Designing a nanobody against a TusE/DsrC/DsvC family sulfur relay protein

A phenylalanine sits in a loop of this bacterial TusE/DsrC/DsvC family sulfur relay protein, among a histidine, a serine and an isoleucine. That loop and nearby helices form the site for a 115-residue nanobody. All structures and outcomes here are model predictions, and none comes from an experiment.

Target sequence: MAVIEYQGVSVAIDDDGYLAEPENWNEDVARAISENEGVGELTGDMMDVINFMRSYYKNYHSFPILNAVCKNVHQPQECVNEEFIDPLSAWKIAGLANPGEEVVSYLKR

Starting nanobody: QVQLQESGGGLVQAGGSLRLSCAVSGISASDYVMYWYRQAPGKQRELVAIIDPDGDTDYADSAKGRFTISRDNTKNTVYLQMDNLKPEDTAVYYCNAQDRRGEYWGQGTQVTVSS

The predicted pose of the binder on its target:
């Protein structure tokens, strides 16, 4: 358990970098997690990806198929890998729960 | 109550084919992201294939080009077509769905590929 401090925002994360209190997520929390992950400044295109992932999770309690993300947010193929370190970093910035080892392996590709 | 029931497993020779079925009741398979997982003895369970409500699919690298996931909405059934089977594909195969209340698993169906 750690607390990250970024631009006046305190965010609790677990040892694997997941948001400890998912109900507290907002864009400022996302920016703090992005700095902690080494992804950096969140652009509008990146936020579109994040918001799609969050909406998808709310509806289906699942991760989206990665190429379907880019299609749905009207960005080039491979947008998640090009905008983030990997799809797992996008997942963490979206404030979503640790999805388990099988899905982590999928999201690291 | 939600139930997922796999069938179609069995013994097959390398190079052969099998089609697994996951009969879904209590939910509509078209409203969920549906998964196939597999687990060989002594190994970590692994993701094999995914189909989402829009019908988009993805596969683990070990399955690409050989396996096809599909859904028949009129039968509320998800399939895994497995072609060009290899001994490495020997495992118990599980159907899975998830929502915010928890996850649903079938009992699994054994696939055994002999050389």
């Amino acid at each position: 358990m750690a607390v990250i401090e970024y631009q006046g925002v305190s965010v609790a994360i677990d040892d694997d970098g997941y948001l400890a209190e998912p109900e507290n997520w907002n864009e400022d929390v996302a920016r703090a997690i992005s700095e902690n992950e080494g992804v950096g400044e969140l652009t509008g295109d990146m936020m579109d990806v994040i918001n799609f992932m969050r909406s998808y999770y709310k509806n289906y309690h699942s991760f989206p198929i990665l190429n379907a993300v880019c299609k749905n947010v009207h960005q080039p193929q491979e947008c998640v890998n090009e905008e983030f370190i990997d799809p797992l970093s996008a997942w963490k910035i979206a404030g979503l729960a640790n999805p388990g080892e099988e899905v982590v392996s999928y999201l690291k590709r | 109550q939600v139930q997922l029931q796999e069938s179609g497993g069995g013994l097959v020779q390398a190079g052969g084919s099998l089609r697994l079925s996951c009969a879904v009741s209590g939910i509509s398979a078209s409203d969920y992201v549906m998964y196939w997982y597999r687990q060989a003895p002594g190994k970590q369970r692994e993701l094999v294939a995914i189909i989402d409500p829009d019908g988009d699919t993805d596969y683990a690298d070990s399955a690409k080009g050989r396996f096809t996931i599909s859904r028949d909405n009129t039968k509320n059934t998800v399939y895994l077509q497995m072609d060009n089977l290899k001994p490495e594909d020997t495992a118990v195969y599980y159907c899975n769905a998830q929502d915010r209340r928890g996850e649903y698993w079938g009992q699994g169906t054994q696939v055994t590929v002999s050389s």

Numbering runs sequentially along each chain, without an antibody scheme. At the start, the binder's CDR1 and CDR2 loops cover target Tyr56, Tyr60, Ser62, Phe63 and Ile65, while CDR3 reaches target His61. Framework residues meet target Glu101 and Glu102. Each trial makes replacements in the binder and is compared with the parent, the best design so far.

Q: What does Val33Ile + Asp52Ala + Asp99Leu do?

A: The variant is far inferior by the score. In the parent, binder Val33 (CDR1) rests against target Tyr56, Tyr60 and Ser62, binder Asp52 (CDR2) meets target Ile65, and binder Asp99 (CDR3) only grazes the site. The variant has no reliable pose, and no single replacement can be blamed.

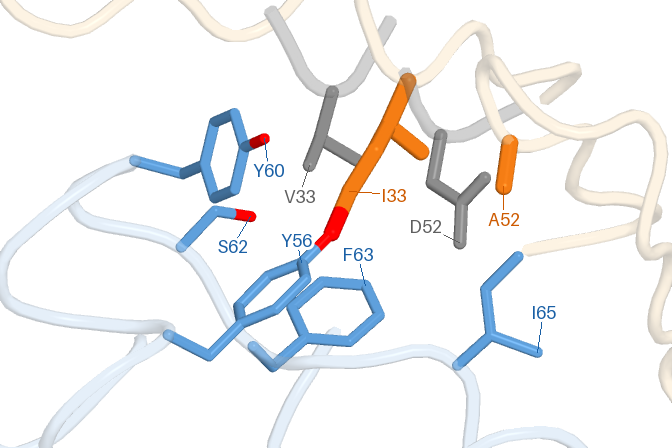
Val33Ile and Asp52Ala near target Tyr56, Tyr60, Ser62 and Ile65, with old side chains gray, new ones orange and target residues blue. Only one of the repeated predictions is pictured each time, with dashes for its possible hydrogen bonds; a bond that most other predictions lack is treated as absent in the text.

Q: How does Tyr35Phe + Asp58Tyr + Arg100Lys fare?

A: It is predicted to be very harmful, leaving the binder's placement uncertain. CDR1 loses the hydroxyl with which Tyr35 hydrogen-bonds to target Ser62. CDR2 loses the carboxylate with which Asp58 engages target Tyr106 and Arg109. Either could matter, as could the change in CDR3 beside target His61.

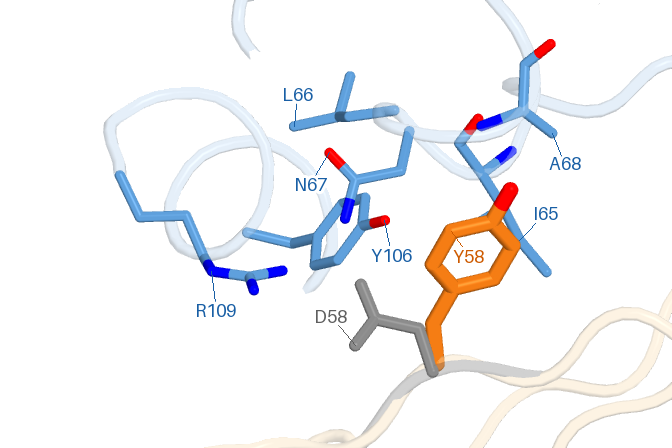
Asp58Tyr, laid onto the parent's pose, near target Ile65, Tyr106 and Arg109.

Q: What happens with Asp52Glu?

A: The modelled interface deteriorates sharply. Binder Asp52 simply lies against target Ile65, whereas the longer glutamate adds hydrogen bonds to target Tyr56 and the Ile65 backbone. However, binder Val33 loses touch with target Tyr56 and Ser62. The extra length may disturb neighboring packing that is worth more than the new bonds.

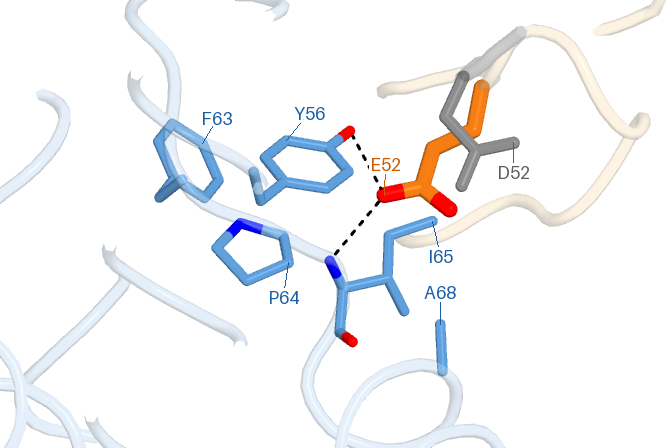
Asp52Glu with target Tyr56, Phe63 and Ile65.

Q: What is the effect of Val33Phe?

A: This variant is much inferior by the score, and the model cannot settle on a pose. Valine's compact, branched side chain fits against target Tyr56, Tyr60 and Ser62. A phenyl ring is also hydrophobic, but probably needs more room than they leave.

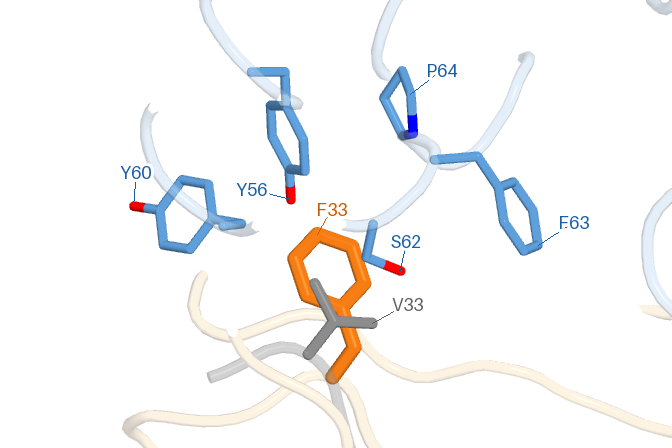
Val33Phe beside target Tyr56, Tyr60 and Ser62.

Q: And Val33Asn + Asp52Ala + Asp56Tyr?

A: The combination is predicted to be severely harmful, with no dependable pose. It makes binder position 33 polar, trims the side chain facing target Ile65, and removes the charge that pairs CDR2's Asp56 with target Lys71. The three effects cannot be separated.

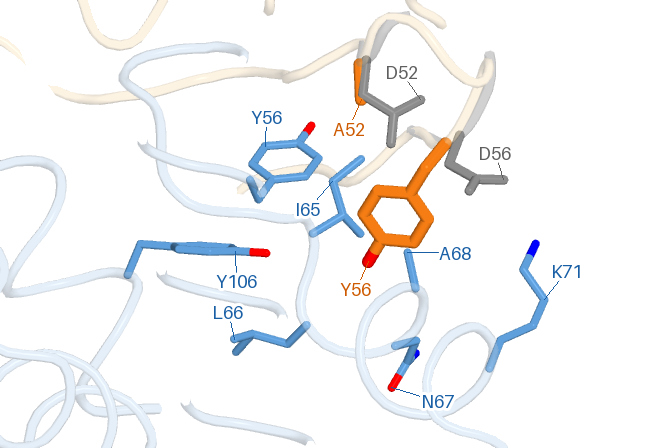
Asp56Tyr and Asp52Ala, laid onto the parent's pose, near target Tyr56, Ile65, Ala68 and Lys71.

Q: What follows from Arg100Leu?

A: It is predicted to be harmless, with no clear gain, so the parent stays. At this CDR3 position, leucine leans on target His61 just as arginine does. The positive charge appears unnecessary for that contact.

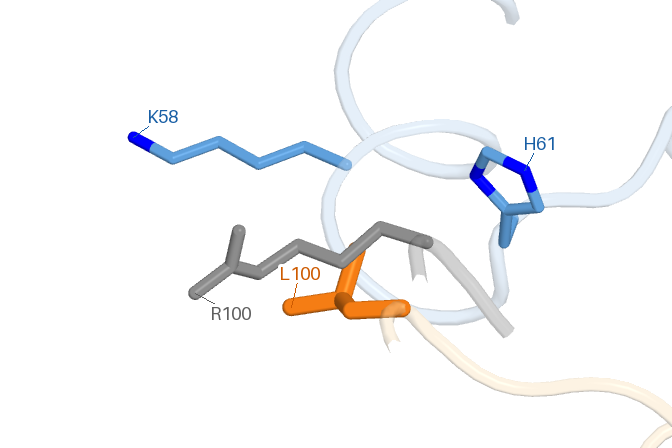
Arg100Leu near target Lys58 and His61.

Q: How does Met34Val + Gln98Thr + Arg101Lys compare?

A: The modelled interface improves, and this variant becomes the parent. In CDR3, Thr98 keeps glutamine's contact with target His61 and adds a hydrogen bond to the backbone of target Tyr60. Binder Arg100 now packs against target Asn59 and hydrogen-bonds to it, including backbone to backbone. Binder positions 34 and 101 have no lasting target contact before or after. Threonine's short reach may draw CDR3 closer, but the credit belongs to the set.

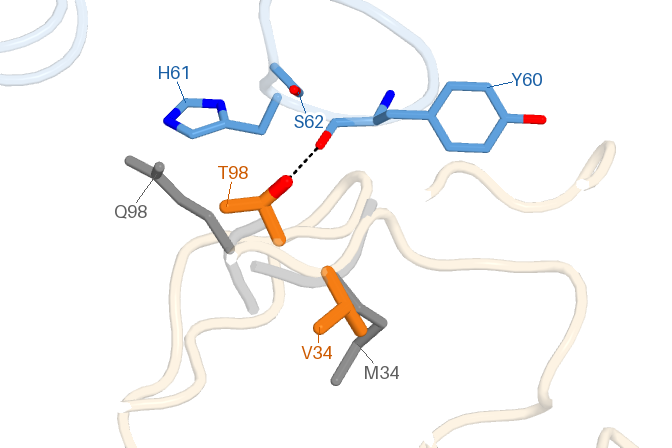
Gln98Thr and Met34Val with target Tyr60, His61 and Ser62.

Q: What does Asp99Leu do by itself?

A: The modelled interface deteriorates badly. Both side chains only brush the target around Tyr60 and His61. Yet with leucine, binder Thr98 loses its hydrogen bond to target Tyr60, and binder Arg100 loses its bonds to target Asn59. Aspartate may help hold CDR3 in a shape that lets its neighbors make them.

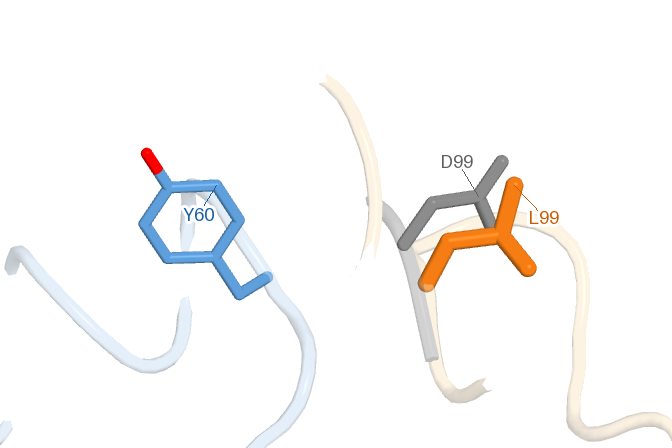
Asp99Leu near target Tyr60.

Q: What comes of Arg100Asp?

A: The variant is level with the parent by the score and is not kept. Binder Asp100 rests on target His61 in place of arginine's contacts with target Asn59. Binder Thr98 lets go of that histidine, while the backbone of binder Tyr59 gains a hydrogen bond to target Arg109. These shifts may offset each other, and even reversed charge is tolerated here.

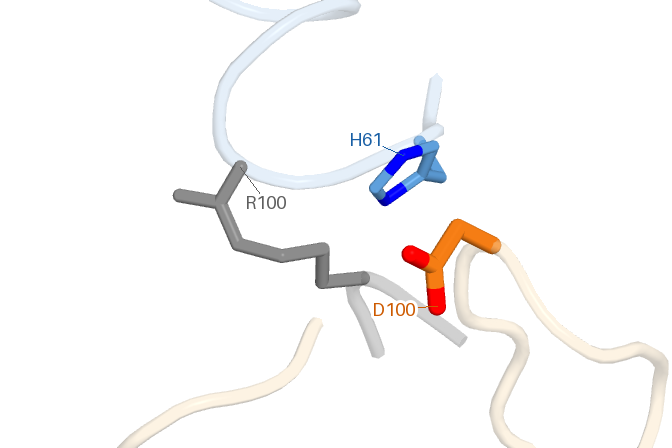
Arg100Asp beside target His61, with the parent laid onto the new pose.

Q: How does the binder respond to Asp56Glu + Thr57Leu + Gly102Leu?

A: The result is far inferior by the score. In CDR2, Glu56 keeps the salt bridge to target Lys71 and the packing on target Ile65 and Ala68, and position 57 stays marginal. In CDR3, Leu102 gives up glycine's faint contact with target His61, and the hydrogen bonds from binder Thr98 and Arg100 to target Tyr60 and Asn59 vanish. Losing a flexible glycine could reshape that loop, though this trial does not isolate it.

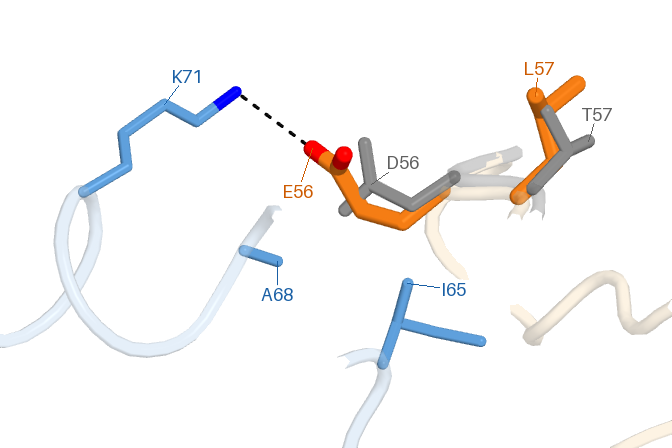
Asp56Glu and Thr57Leu with target Ile65, Ala68 and Lys71.

Q: What about Val33Tyr?

A: It is predicted to be highly harmful, and no convincing pose emerges. Like phenylalanine, tyrosine puts a ring where valine nestles against target Tyr56, Tyr60 and Ser62. The hydroxyl offers no rescue, which suggests that bulk is the problem.

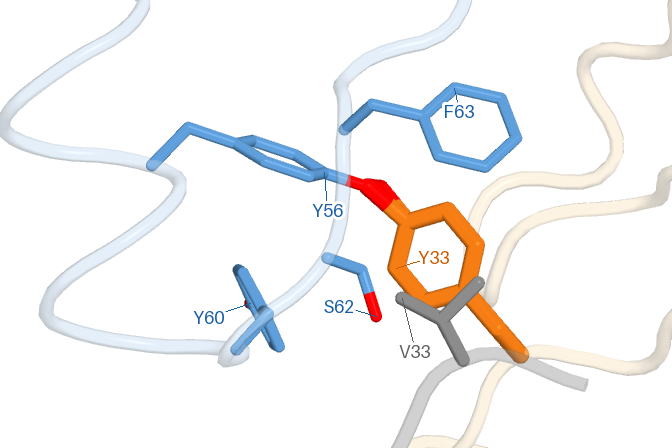
Val33Tyr beside target Tyr56, Tyr60 and Ser62.

Q: What is the outcome of Ser30Thr?

A: The replacement is predicted to be harmless but brings no advantage, and the parent stands. Either CDR1 side chain just skims target Tyr60. A salt bridge appears elsewhere, between binder Asp61 and target Arg109, without changing the verdict.

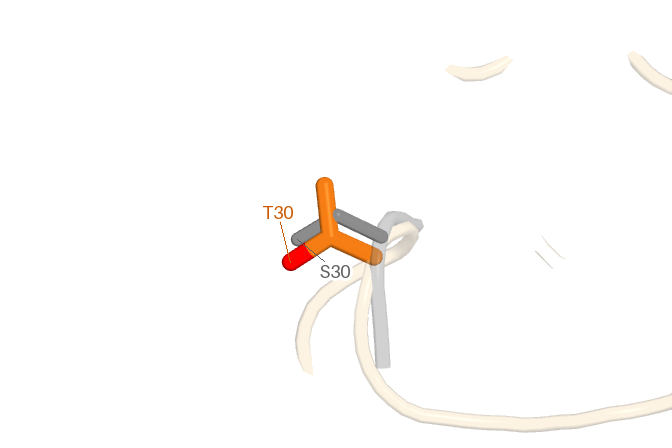
Ser30Thr, with no target residue close enough to draw.

Q: How does Asp52Tyr turn out?

A: The variant is greatly inferior by the score and cannot be placed with confidence. In the current parent, binder Asp52 hydrogen-bonds to target Tyr56 as well as touching target Ile65. A large ring probably overfills this space, much as the longer glutamate seems to.

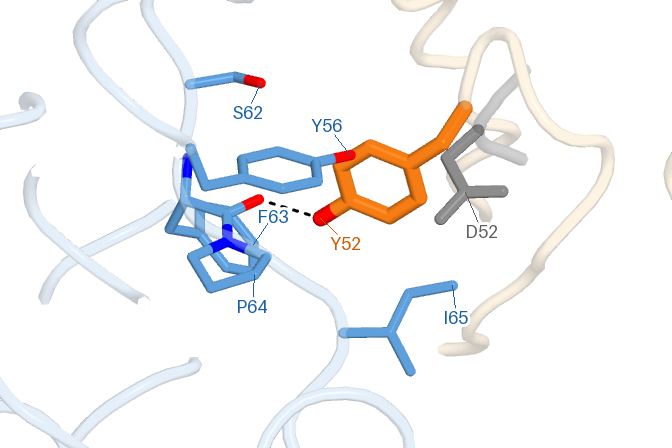
Asp52Tyr with target Tyr56, Phe63 and Ile65.

Q: What does Tyr32Ala change?

A: It is predicted to be helpful and is carried forward. This CDR1 tyrosine hardly reaches target Tyr60, and alanine makes no lasting contact. The gains lie elsewhere: the backbones of binder Asp99 and Arg100 hydrogen-bond to target His61, and binder Asp58 packs against target Ile65. Removing the ring may give CDR3 room to settle.

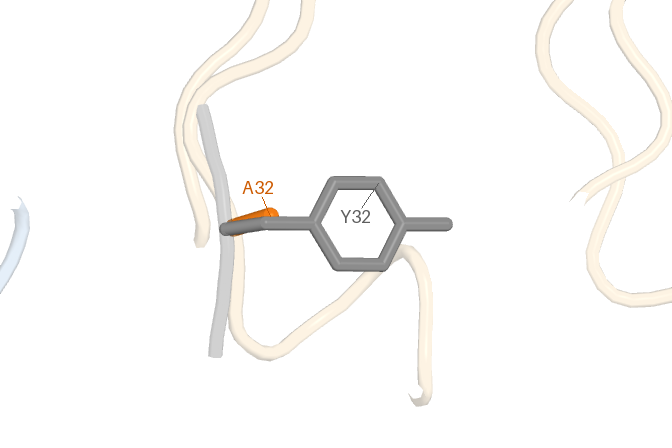
Tyr32Ala, with no target residue near enough to show.

Q: Where does Tyr35His lead?

A: The variant is superior by the score and becomes the parent. Histidine preserves both of tyrosine's roles, hydrogen-bonding to target Ser62 and packing against target Phe63. Binder Leu47, in the framework, now meets that phenylalanine too, although binder Ile50 and Asp58 lose packing on target Tyr106 and Ile65, respectively. A smaller polar ring may allow a closer fit around target Phe63.

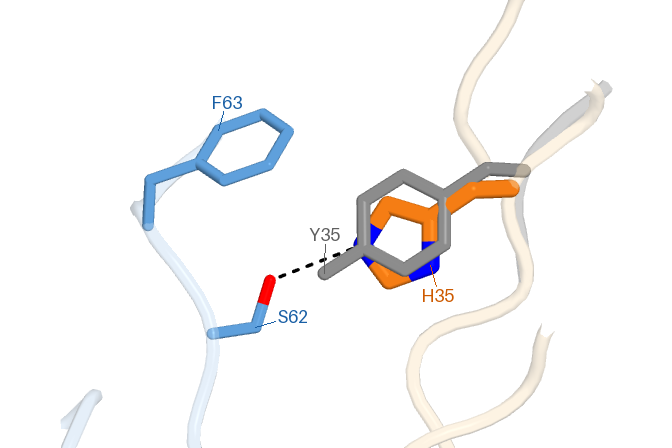
Tyr35His with target Ser62 and Phe63.

Q: What happens with His35Ile?

A: The modelled interface deteriorates markedly. Isoleucine still touches target Phe63, but its side chain cannot hydrogen-bond to target Ser62. Binder Asp52 and Asp58 also lose hydrogen bonds to target Tyr56 and Asn67, respectively. Some packing is gained, as between binder Ile50 and target Tyr106, but it apparently cannot make up for the polar contacts.

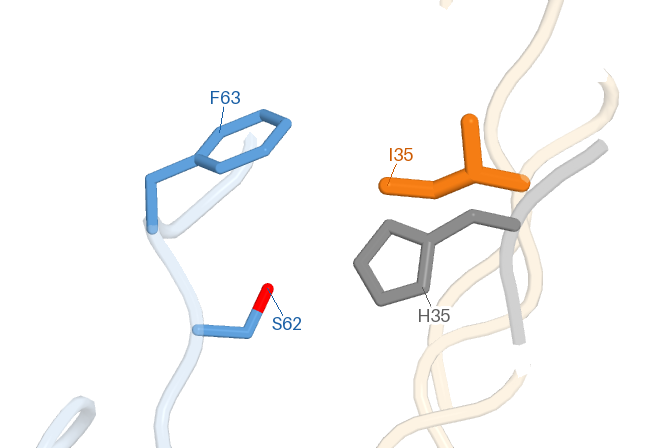
His35Ile with target Ser62 and Phe63.

Q: How does Asp31Asn fare?

A: The modelled interface is about as good as before, so the parent is retained. Acid and amide alike sit at the edge of CDR1, scarcely touching target Tyr60. Binder Arg100 loses its packing on target Asn59 at no evident cost.

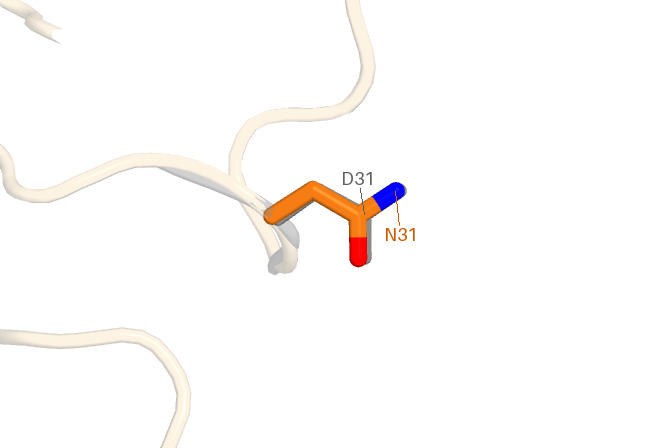
Asp31Asn, with no target residue within drawing range.

Q: What is the result of Asp52Leu?

A: Leucine is predicted to be very harmful and yields no trustworthy pose. It might seem a natural partner for target Ile65, but it is bulkier than aspartate and cannot form the hydrogen bond to target Tyr56. With the glutamate and tyrosine results, this suggests a space suited to a short polar side chain.

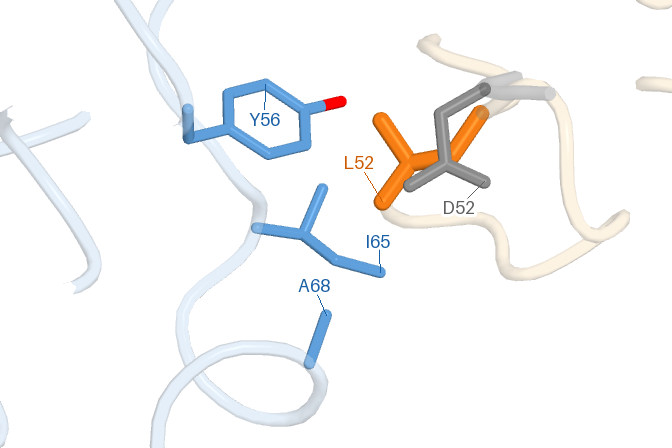
Asp52Leu near target Tyr56, Ile65 and Ala68.

The best design overall carries Tyr32Ala + Met34Val + Tyr35His + Gln98Thr + Arg101Lys. It is far superior to the start by the score, and its interface is predicted with confidence.

Final nanobody: QVQLQESGGGLVQAGGSLRLSCAVSGISASDAVVHWYRQAPGKQRELVAIIDPDGDTDYADSAKGRFTISRDNTKNTVYLQMDNLKPEDTAVYYCNATDRKGEYWGQGTQVTVSS

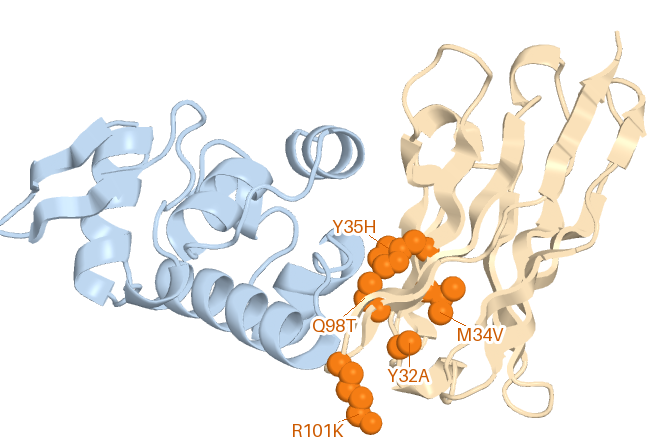
The final complex, with the target pale blue, the binder pale orange and side chains that differ from the start as orange spheres.

What does this target want from a binder? At the center, the predictions favor compact side chains: Val33 against target Tyr56, Tyr60 and Ser62, and Asp52 between target Tyr56 and Ile65. Binder position 35 does best with a small polar ring that bonds to target Ser62 and joins binder Leu47 and Ile50 around target Phe63.

Around the rim, the favored design pairs opposite charges: binder Asp56 with target Lys71, binder Asp58 with target Arg109, and binder Arg45 with target Glu102, though none is tested alone. Along target Asn59, Tyr60 and His61, the predictions favor a CDR3 that offers hydrogen bonds, many through its backbone, with Thr98 and Asp99 in place and a small alanine at binder position 32. Binder positions 30 and 31 accept conservative changes, and position 100 accepts very different ones.

The predictions argue against aromatic rings at binder position 33, longer or bulkier side chains at 52, loss of hydrogen bonding at 35, and leucine at 99.